# Nanobody designs against an ABM domain-containing protein

The target was an ABM domain-containing protein from Sphingomonadaceae.

Target sequence: MAIGAFVTLTPKVGAAAELLERTVDVIADVRTEPGNLMSVTLRDPDQPEKIFLFEIYRDQAAIAAHKVAAHSVEKGPAVHALFGEPLHTAWFETVDWPEDPRS

Starting nanobody, numbered sequentially along the chain: QVQLQESGGGLVQAGGSLRLSCAASAADFSRYDFGWYRQAPGKERAAAAAATSEGGTYAADSVKGRFTISRDNAKNTVYLQMNSLKPEDTAVYYCAAFRYGLGYTRYWGQGTQVTVSS

All structures and binding effects described here were computed from models of the complex, not measured.

1. The first design made the change Y58W in the binder's CDR2, where tyrosine lay against the target's helical residues A64, A65 and V68. Predicted affinity increased, and this design became the current lead. Tryptophan kept those contacts and also reached target A61. Alanines leave a fairly flat, nonpolar face on a helix, and the larger ring probably covered more of it.

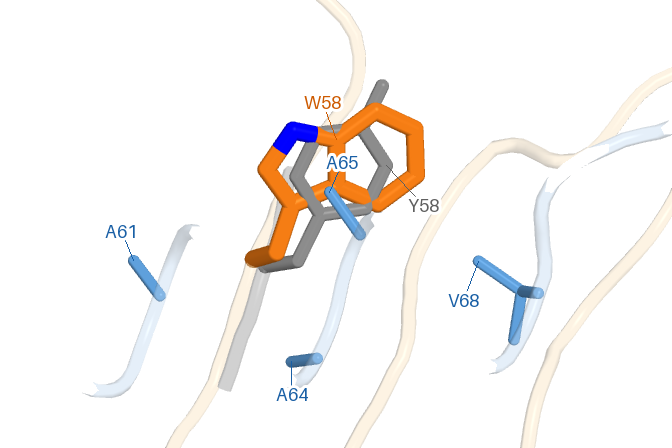
Y58W beside target A61, A64, A65 and V68, with the old side chain gray, the new one orange and target residues blue, as in all close-ups. In every panel, a dashed line is a polar contact in that particular model; the text goes by what most predictions agree on, which may be fewer bonds.

2. D33Q/R106K altered two binder residues that met target K67. D33, in CDR1, formed a salt bridge with it, while R106, in CDR3, hydrogen-bonded to its backbone and rested on target V73. Predicted affinity was far lower than for the current lead. The model found no reliable binding arrangement, so new contacts could not be read. Losing the negative charge opposite the lysine was a plausible cause, although the two changes could not be separated.

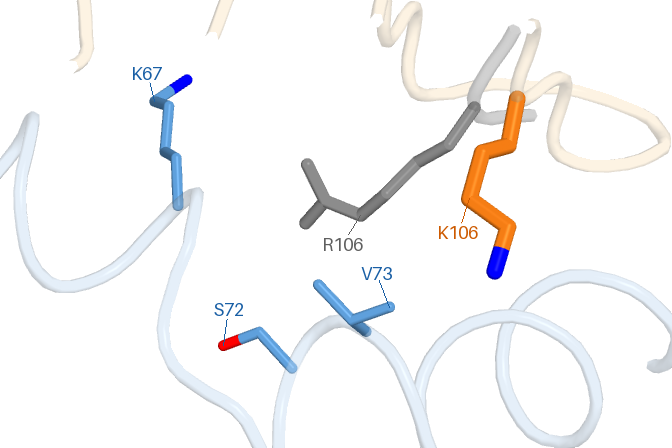
R106K with target K67, S72 and V73.

3. G56L put a side chain on a CDR2 glycine that only grazed target Q60 and A64. The change was predicted to be severely damaging, and the nanobody could no longer be placed with confidence. Glycine needs little room and allows backbone angles that other residues resist, so leucine may have crowded the target or distorted the loop. A position with little contact was evidently not free to vary.

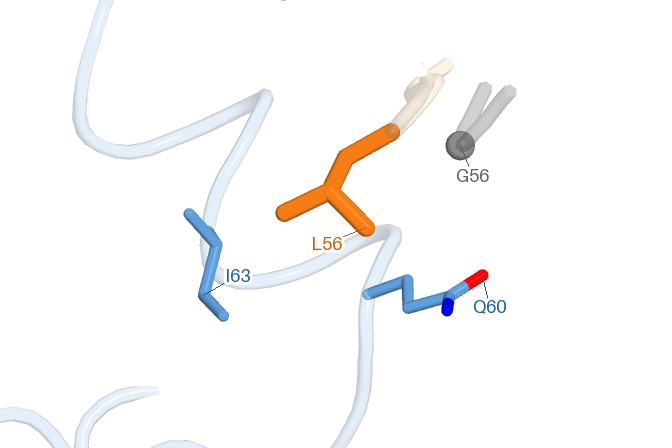
G56L near target Q60 and I63.

4. G56L/G103L combined the same change with leucine at a CDR3 glycine that lightly touched target H80. The modelled interaction became much weaker, again with no dependable pose. Since G56L had done as much alone, this design said little about position 103.

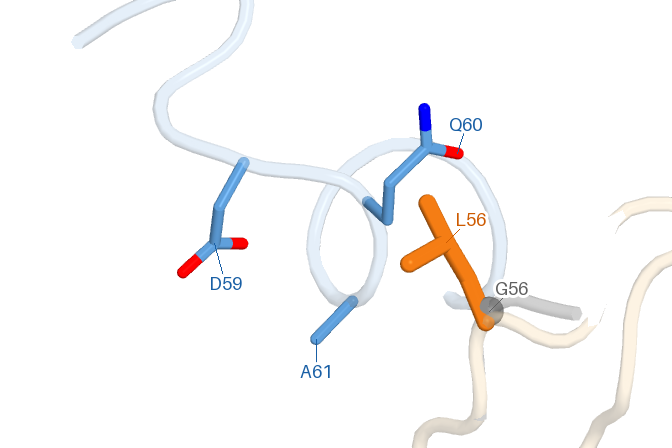
G56L, laid onto the earlier design's pose, with target D59, Q60 and A61.

5. D33L replaced the aspartate that paired with target K67 by a nonpolar residue of similar size. Predicted affinity decreased sharply. Leucine still lay against K67 but could not form a salt bridge, and binder E54 lost its own salt bridge to that lysine. The binder's Y37 also left target V73, and its F98 moved from K67 to V73. New hydrogen bonds from binder Y100 and R106 to the target backbone did not compensate, which suggested that the charge at position 33 mattered more than the packing.

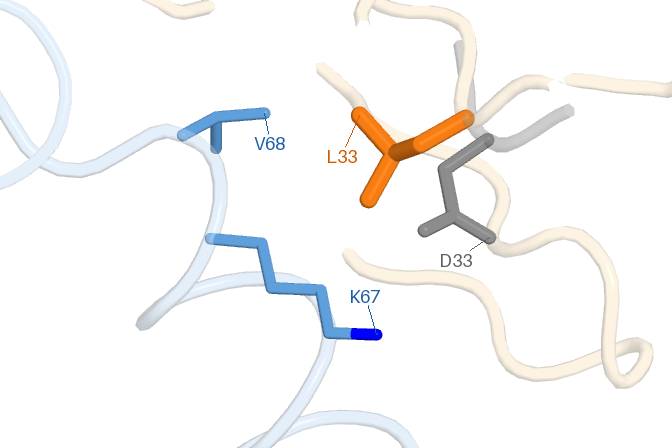
D33L with target K67 and V68.

6. A50F/R106Y introduced two aromatic rings. Binder A50, in CDR2, sat against target A64 and V68, and R106 contacted V73 and the K67 backbone. The modelled interaction got weaker. The nanobody adopted a different pose, with F50 on target V73 and Y106 on G76, P77 and H80. The space against A64 and V68 may have been too tight for phenylalanine, but either change could have driven the shift.

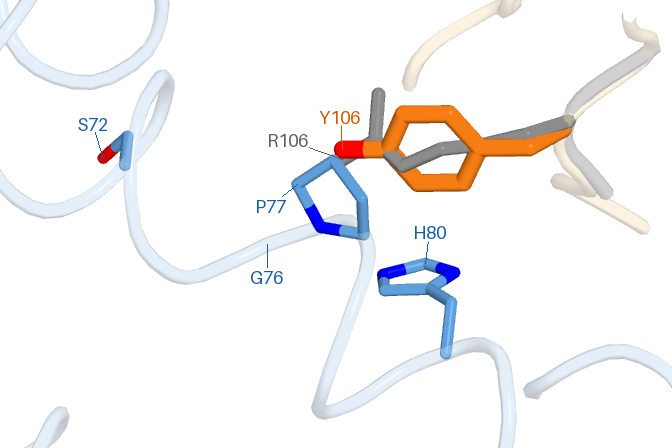
R106Y with target S72, G76, P77 and H80, the old binder laid onto the new pose.

7. D33A trimmed the salt-bridge partner of target K67 to a methyl group. Predicted affinity was much lower. Alanine still touched K67 and binder T52 gained contact with target I63, but the E54 salt bridge disappeared here too. With both a small and a larger nonpolar residue faring poorly, the missing carboxylate was a likelier explanation than size.

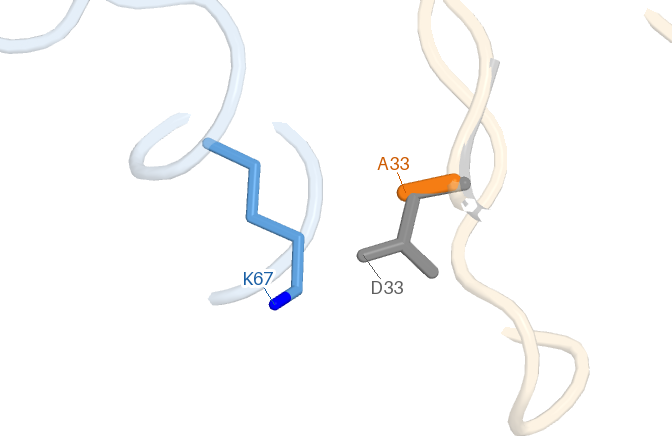
D33A with target K67.

8. L102E placed an acid in CDR3, at a leucine that in the current lead only brushed target F83. The change was predicted to be tolerated, with no clear gain, and was not carried forward. Glutamate made no consistent contact with the target, while binder Y104 picked up target S72. In this pose the leucine apparently had little to lose, and a charged replacement could probably face the solvent.

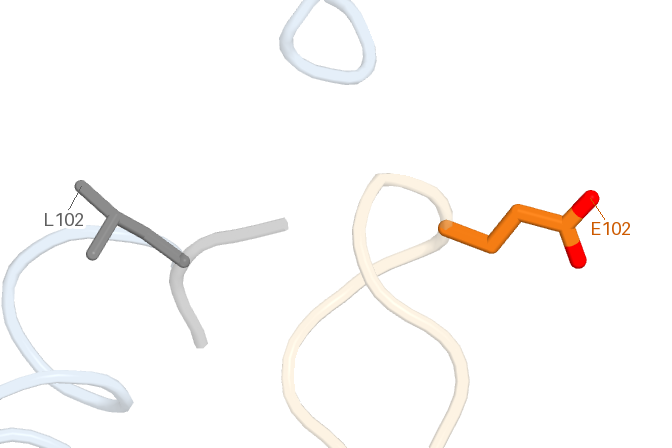
L102E, the old binder laid onto the new pose, with no target residue close enough to be drawn.

9. G101S/L102D/R106K changed three CDR3 residues. G101 and L102 made faint contact with target L87 and F83, respectively, and R106 held the K67 backbone and V73. Predicted affinity decreased. S101 just reached target P86, D102 had no stable partner, and K106 stayed on V73 without the hydrogen bond. Binder Y100 and Y104 formed new hydrogen bonds to target H80 and the K67 backbone, respectively, while Y37 lost V73. This mixture of gains and losses pointed to no single cause.

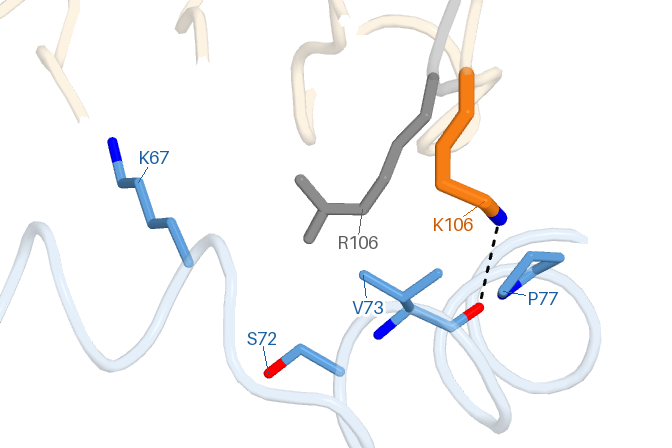
R106K with target K67, S72, V73 and P77.

10. F98W/L102I/R106T also lay within CDR3. F98 rested on target K67 and V68, L102 skimmed F83, and R106 bonded to the K67 backbone while touching V73. The combination was predicted to be damaging. W98 kept the phenylalanine's partners, I102 grazed target P86, and T106 had no lasting contact. The binder's framework residue Y37 lost both V73 and its hydrogen bond to the V68 backbone, and A50 lost target A64. A bulkier ring and a shorter residue at 106 may together have loosened the fit around V68.

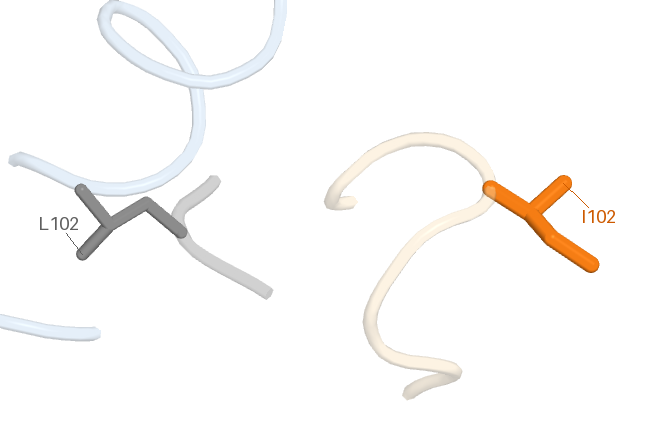
L102I, the old binder laid onto the new pose, with no target residue near enough to show.

11. L102Q/G103H put polar side chains at two CDR3 positions that had only marginal contact with target F83 and H80. Predicted affinity was essentially unchanged, and the current lead stayed. Q102 lay against target E85 and P86, while H103 remained at the edge of H80. Binder Y100 and G101 gained hydrogen bonds, but R106 lost its bond to the K67 backbone, Y37 left target V73, and F98 exchanged K67 for V73. The gains and losses seemed to cancel.

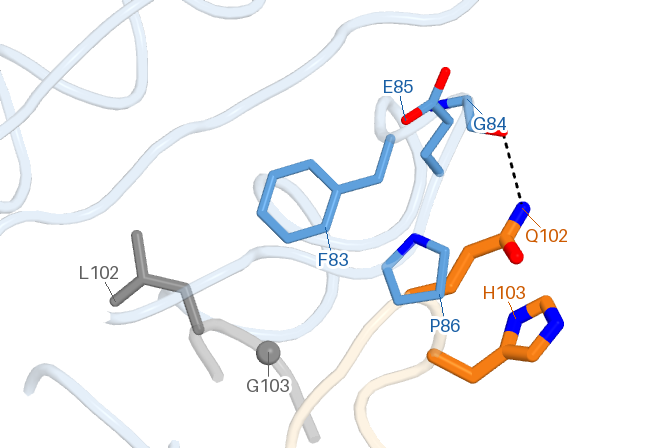
L102Q/G103H with target F83, G84, E85 and P86, the old binder laid onto the new pose.

12. D33S/G56D/F98S changed one residue in each CDR: the aspartate paired with target K67, the glycine beside Q60 and A64, and the phenylalanine on K67 and V68. The modelled interaction got far weaker, and no trustworthy pose emerged. Positions 33 and 56 had each proved sensitive alone, so the result fitted the earlier designs without showing what F98S contributed.

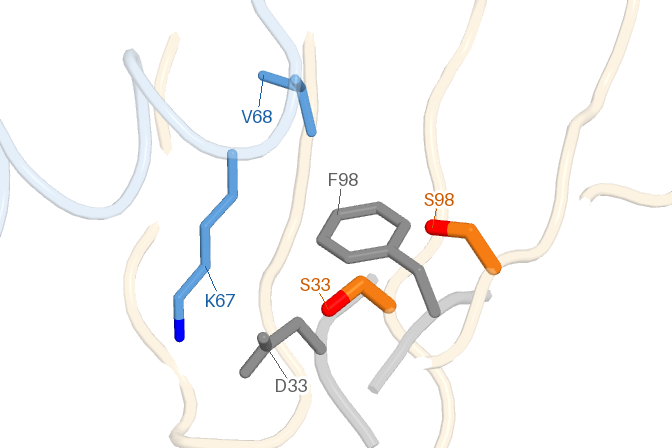
F98S and D33S with target K67 and V68.

13. G103S added a small polar side chain to the CDR3 glycine at the edge of target H80. Predicted affinity stayed about the same, and the change was not kept. Serine touched H80 as lightly as glycine had. This position therefore seemed to have room for a side chain, though a hydroxyl found nothing useful to do there.

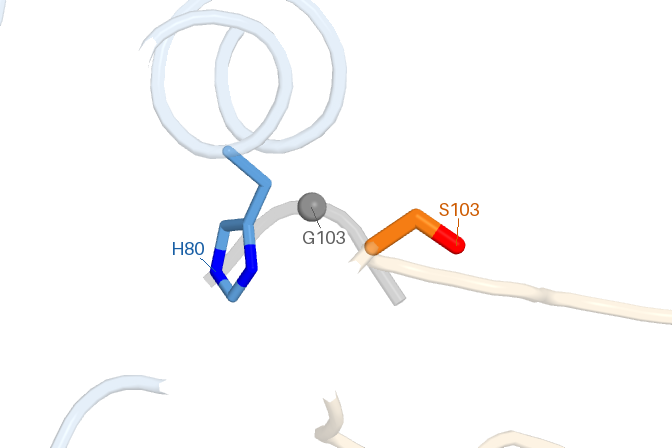
G103S with target H80, the old binder laid onto the new pose.

14. G101R placed a long, positively charged residue at the CDR3 glycine that brushed target L87. Predicted affinity was lower. Yet arginine formed a salt bridge with target E55, hydrogen-bonded to Y57 and H66, and lay against H66 and L87. Binder Y104 also gained a hydrogen bond to target H80, while W58 lost A61. These contacts did not explain the decrease. The cost of burying a charge or of losing glycine's flexibility may have outweighed them.

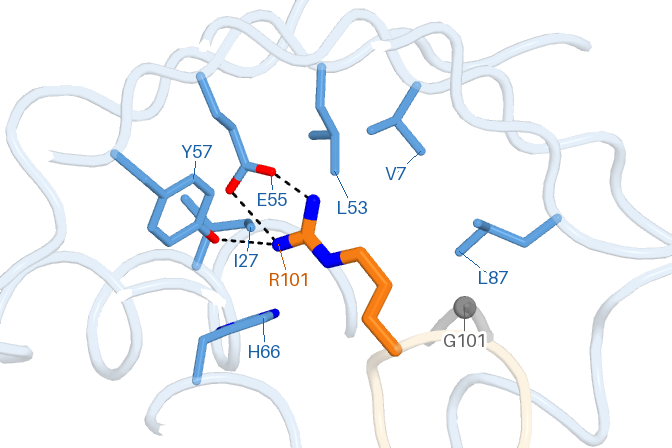
G101R among target residues including E55, Y57, H66 and L87.

15. E54M/F98Q/R106Q replaced three binder residues around target K67. E54, in CDR2, formed a salt bridge with it, F98 lay on it and V68, and R106 bonded to its backbone and touched V73. The modelled interaction got stronger, and this design became the current lead, with Y58W retained. M54 reached target W91, Q98 hydrogen-bonded to the K67 backbone, and Q106 only grazed V73. Binder T52 gained target I63, although Y37 lost V73 and its bond to V68. Methionine suits an aromatic neighbour, and Q98 may have taken over the arginine's backbone bond, but no change could be credited alone. In this combination the E54 salt bridge was dispensable.

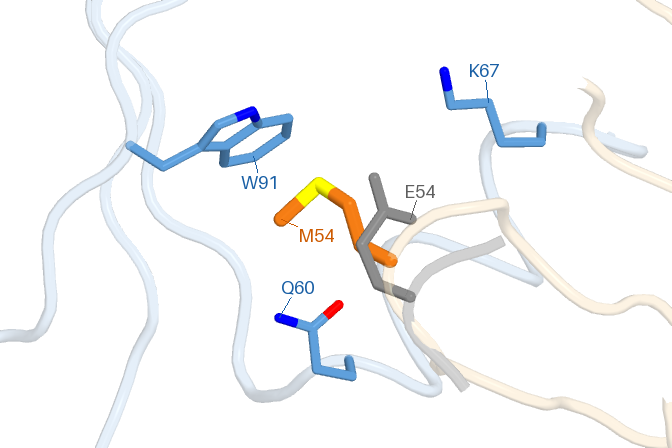
E54M with target Q60, K67 and W91.

16. T52A/G101D changed a CDR2 threonine that now sat on target I63 and A64, and the CDR3 glycine that lightly touched H80, F83, P86 and L87. Predicted affinity decreased relative to the new lead. A52 kept A64 but lost I63, D101 just reached P86, and binder L102 came away from target F83, E85 and P86. Both the shorter side chain at 52 and a charge beside a largely nonpolar loop could have contributed.

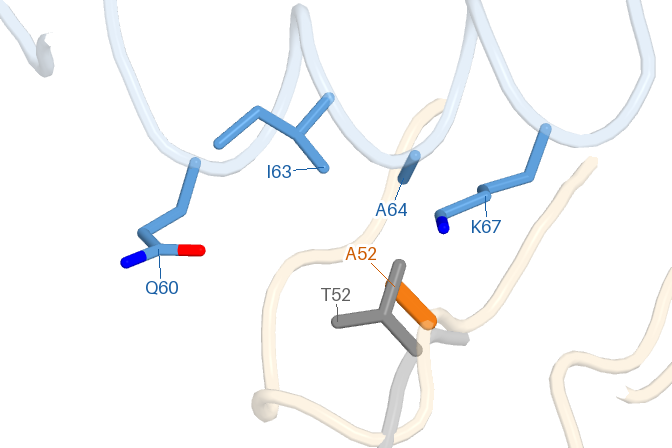
T52A with target Q60, I63, A64 and K67.

17. L102A shortened the CDR3 leucine, which in the current lead lay along the target loop at F83, G84, E85 and P86. This was predicted to be damaging. Alanine made only faint contact with target H80, F83 and P86, and a new contact between binder Y100 and target L87 did not make up for it. Position 102 had accepted glutamate when it hardly touched the target, so its value probably depended on how CDR3 was seated.

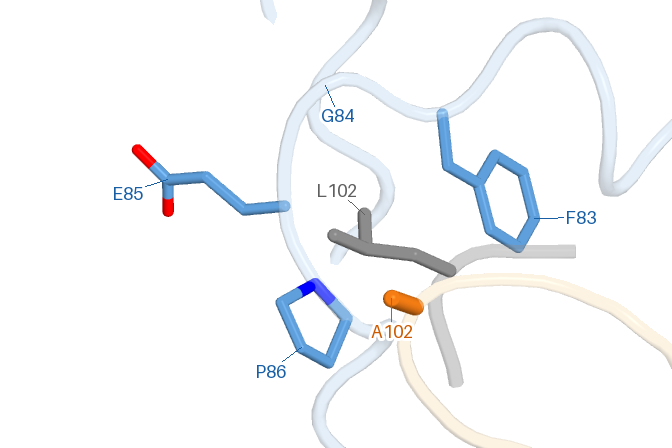
L102A with target F83, G84, E85 and P86.

18. G103P/T105M changed the CDR3 glycine that skimmed target H80 and a nearby threonine with no consistent target contact. Predicted affinity was higher, and the design became the current lead. P103 nestled against target G76, H80, F83 and L87, and M105 lay against K67. Binder G101 formed a backbone-to-backbone hydrogen bond with target L87, and Y37 regained V73 and its bond to V68. Meanwhile, binder Y100 left K67 and H80, and L102 left F83. Proline may have filled a nonpolar hollow and stiffened the loop while methionine covered the lysine's hydrocarbon stem, but the two were not tested separately.

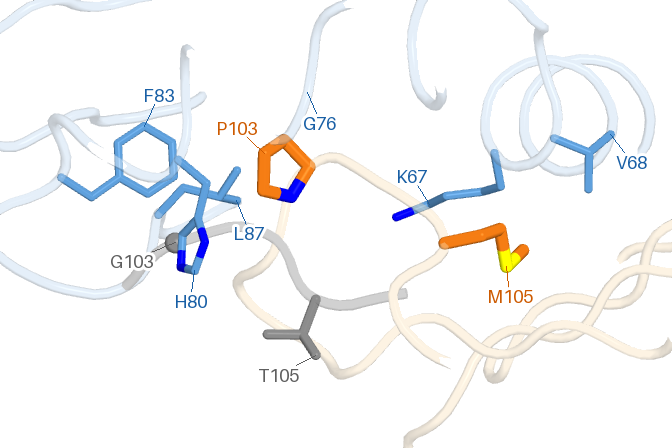
G103P/T105M with target K67, V68, G76, H80, F83 and L87, the old binder laid onto the new pose.

The best design overall was design 18, carrying E54M/Y58W/F98Q/G103P/T105M/R106Q. Its predicted affinity was far higher than that of the starting nanobody, and its interface was modelled with confidence.

Final sequence: QVQLQESGGGLVQAGGSLRLSCAASAADFSRYDFGWYRQAPGKERAAAAAATSMGGTWAADSVKGRFTISRDNAKNTVYLQMNSLKPEDTAVYYCAAQRYGLPYMQYWGQGTQVTVSS

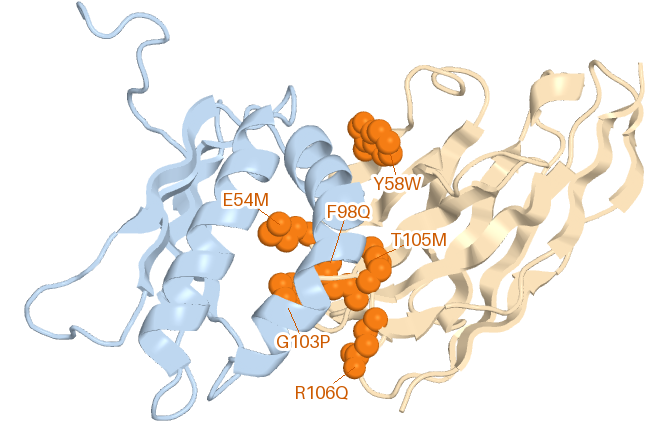
The whole final complex, with the target pale blue, the binder pale orange and the side chains that differ from the start as orange spheres.

The predictions favored a binder that gave target K67 an acidic partner and covered the surrounding surface with mostly nonpolar side chains. Binder D33 supplied the charge, and every design that replaced it fared far worse. Along the target helix from I63 to V68, the favored arrangement had tryptophan at binder position 58, threonine at 52 and alanines at 47 and 50, with M54 bridging target I63 and W91. The framework took part as well: binder Y37 bonded to the V68 backbone and joined W108 on target V73.

On the target patch formed by G76, P77, H80, F83 and L87, the predictions favored a compact ring at binder position 103, tyrosine at 104 and leucine over alanine at 102. Binder G101 supplied a backbone bond to L87, and M105 added cover on K67. Support for M54, Q98, P103, M105 and Q106 came only from combined changes. The things to avoid were removing the acid at 33, replacing the glycines at 56 or 101 and, less certainly, adding bulk at 50 or shortening 52. Extra salt bridges and hydrogen bonds did not by themselves raise predicted affinity.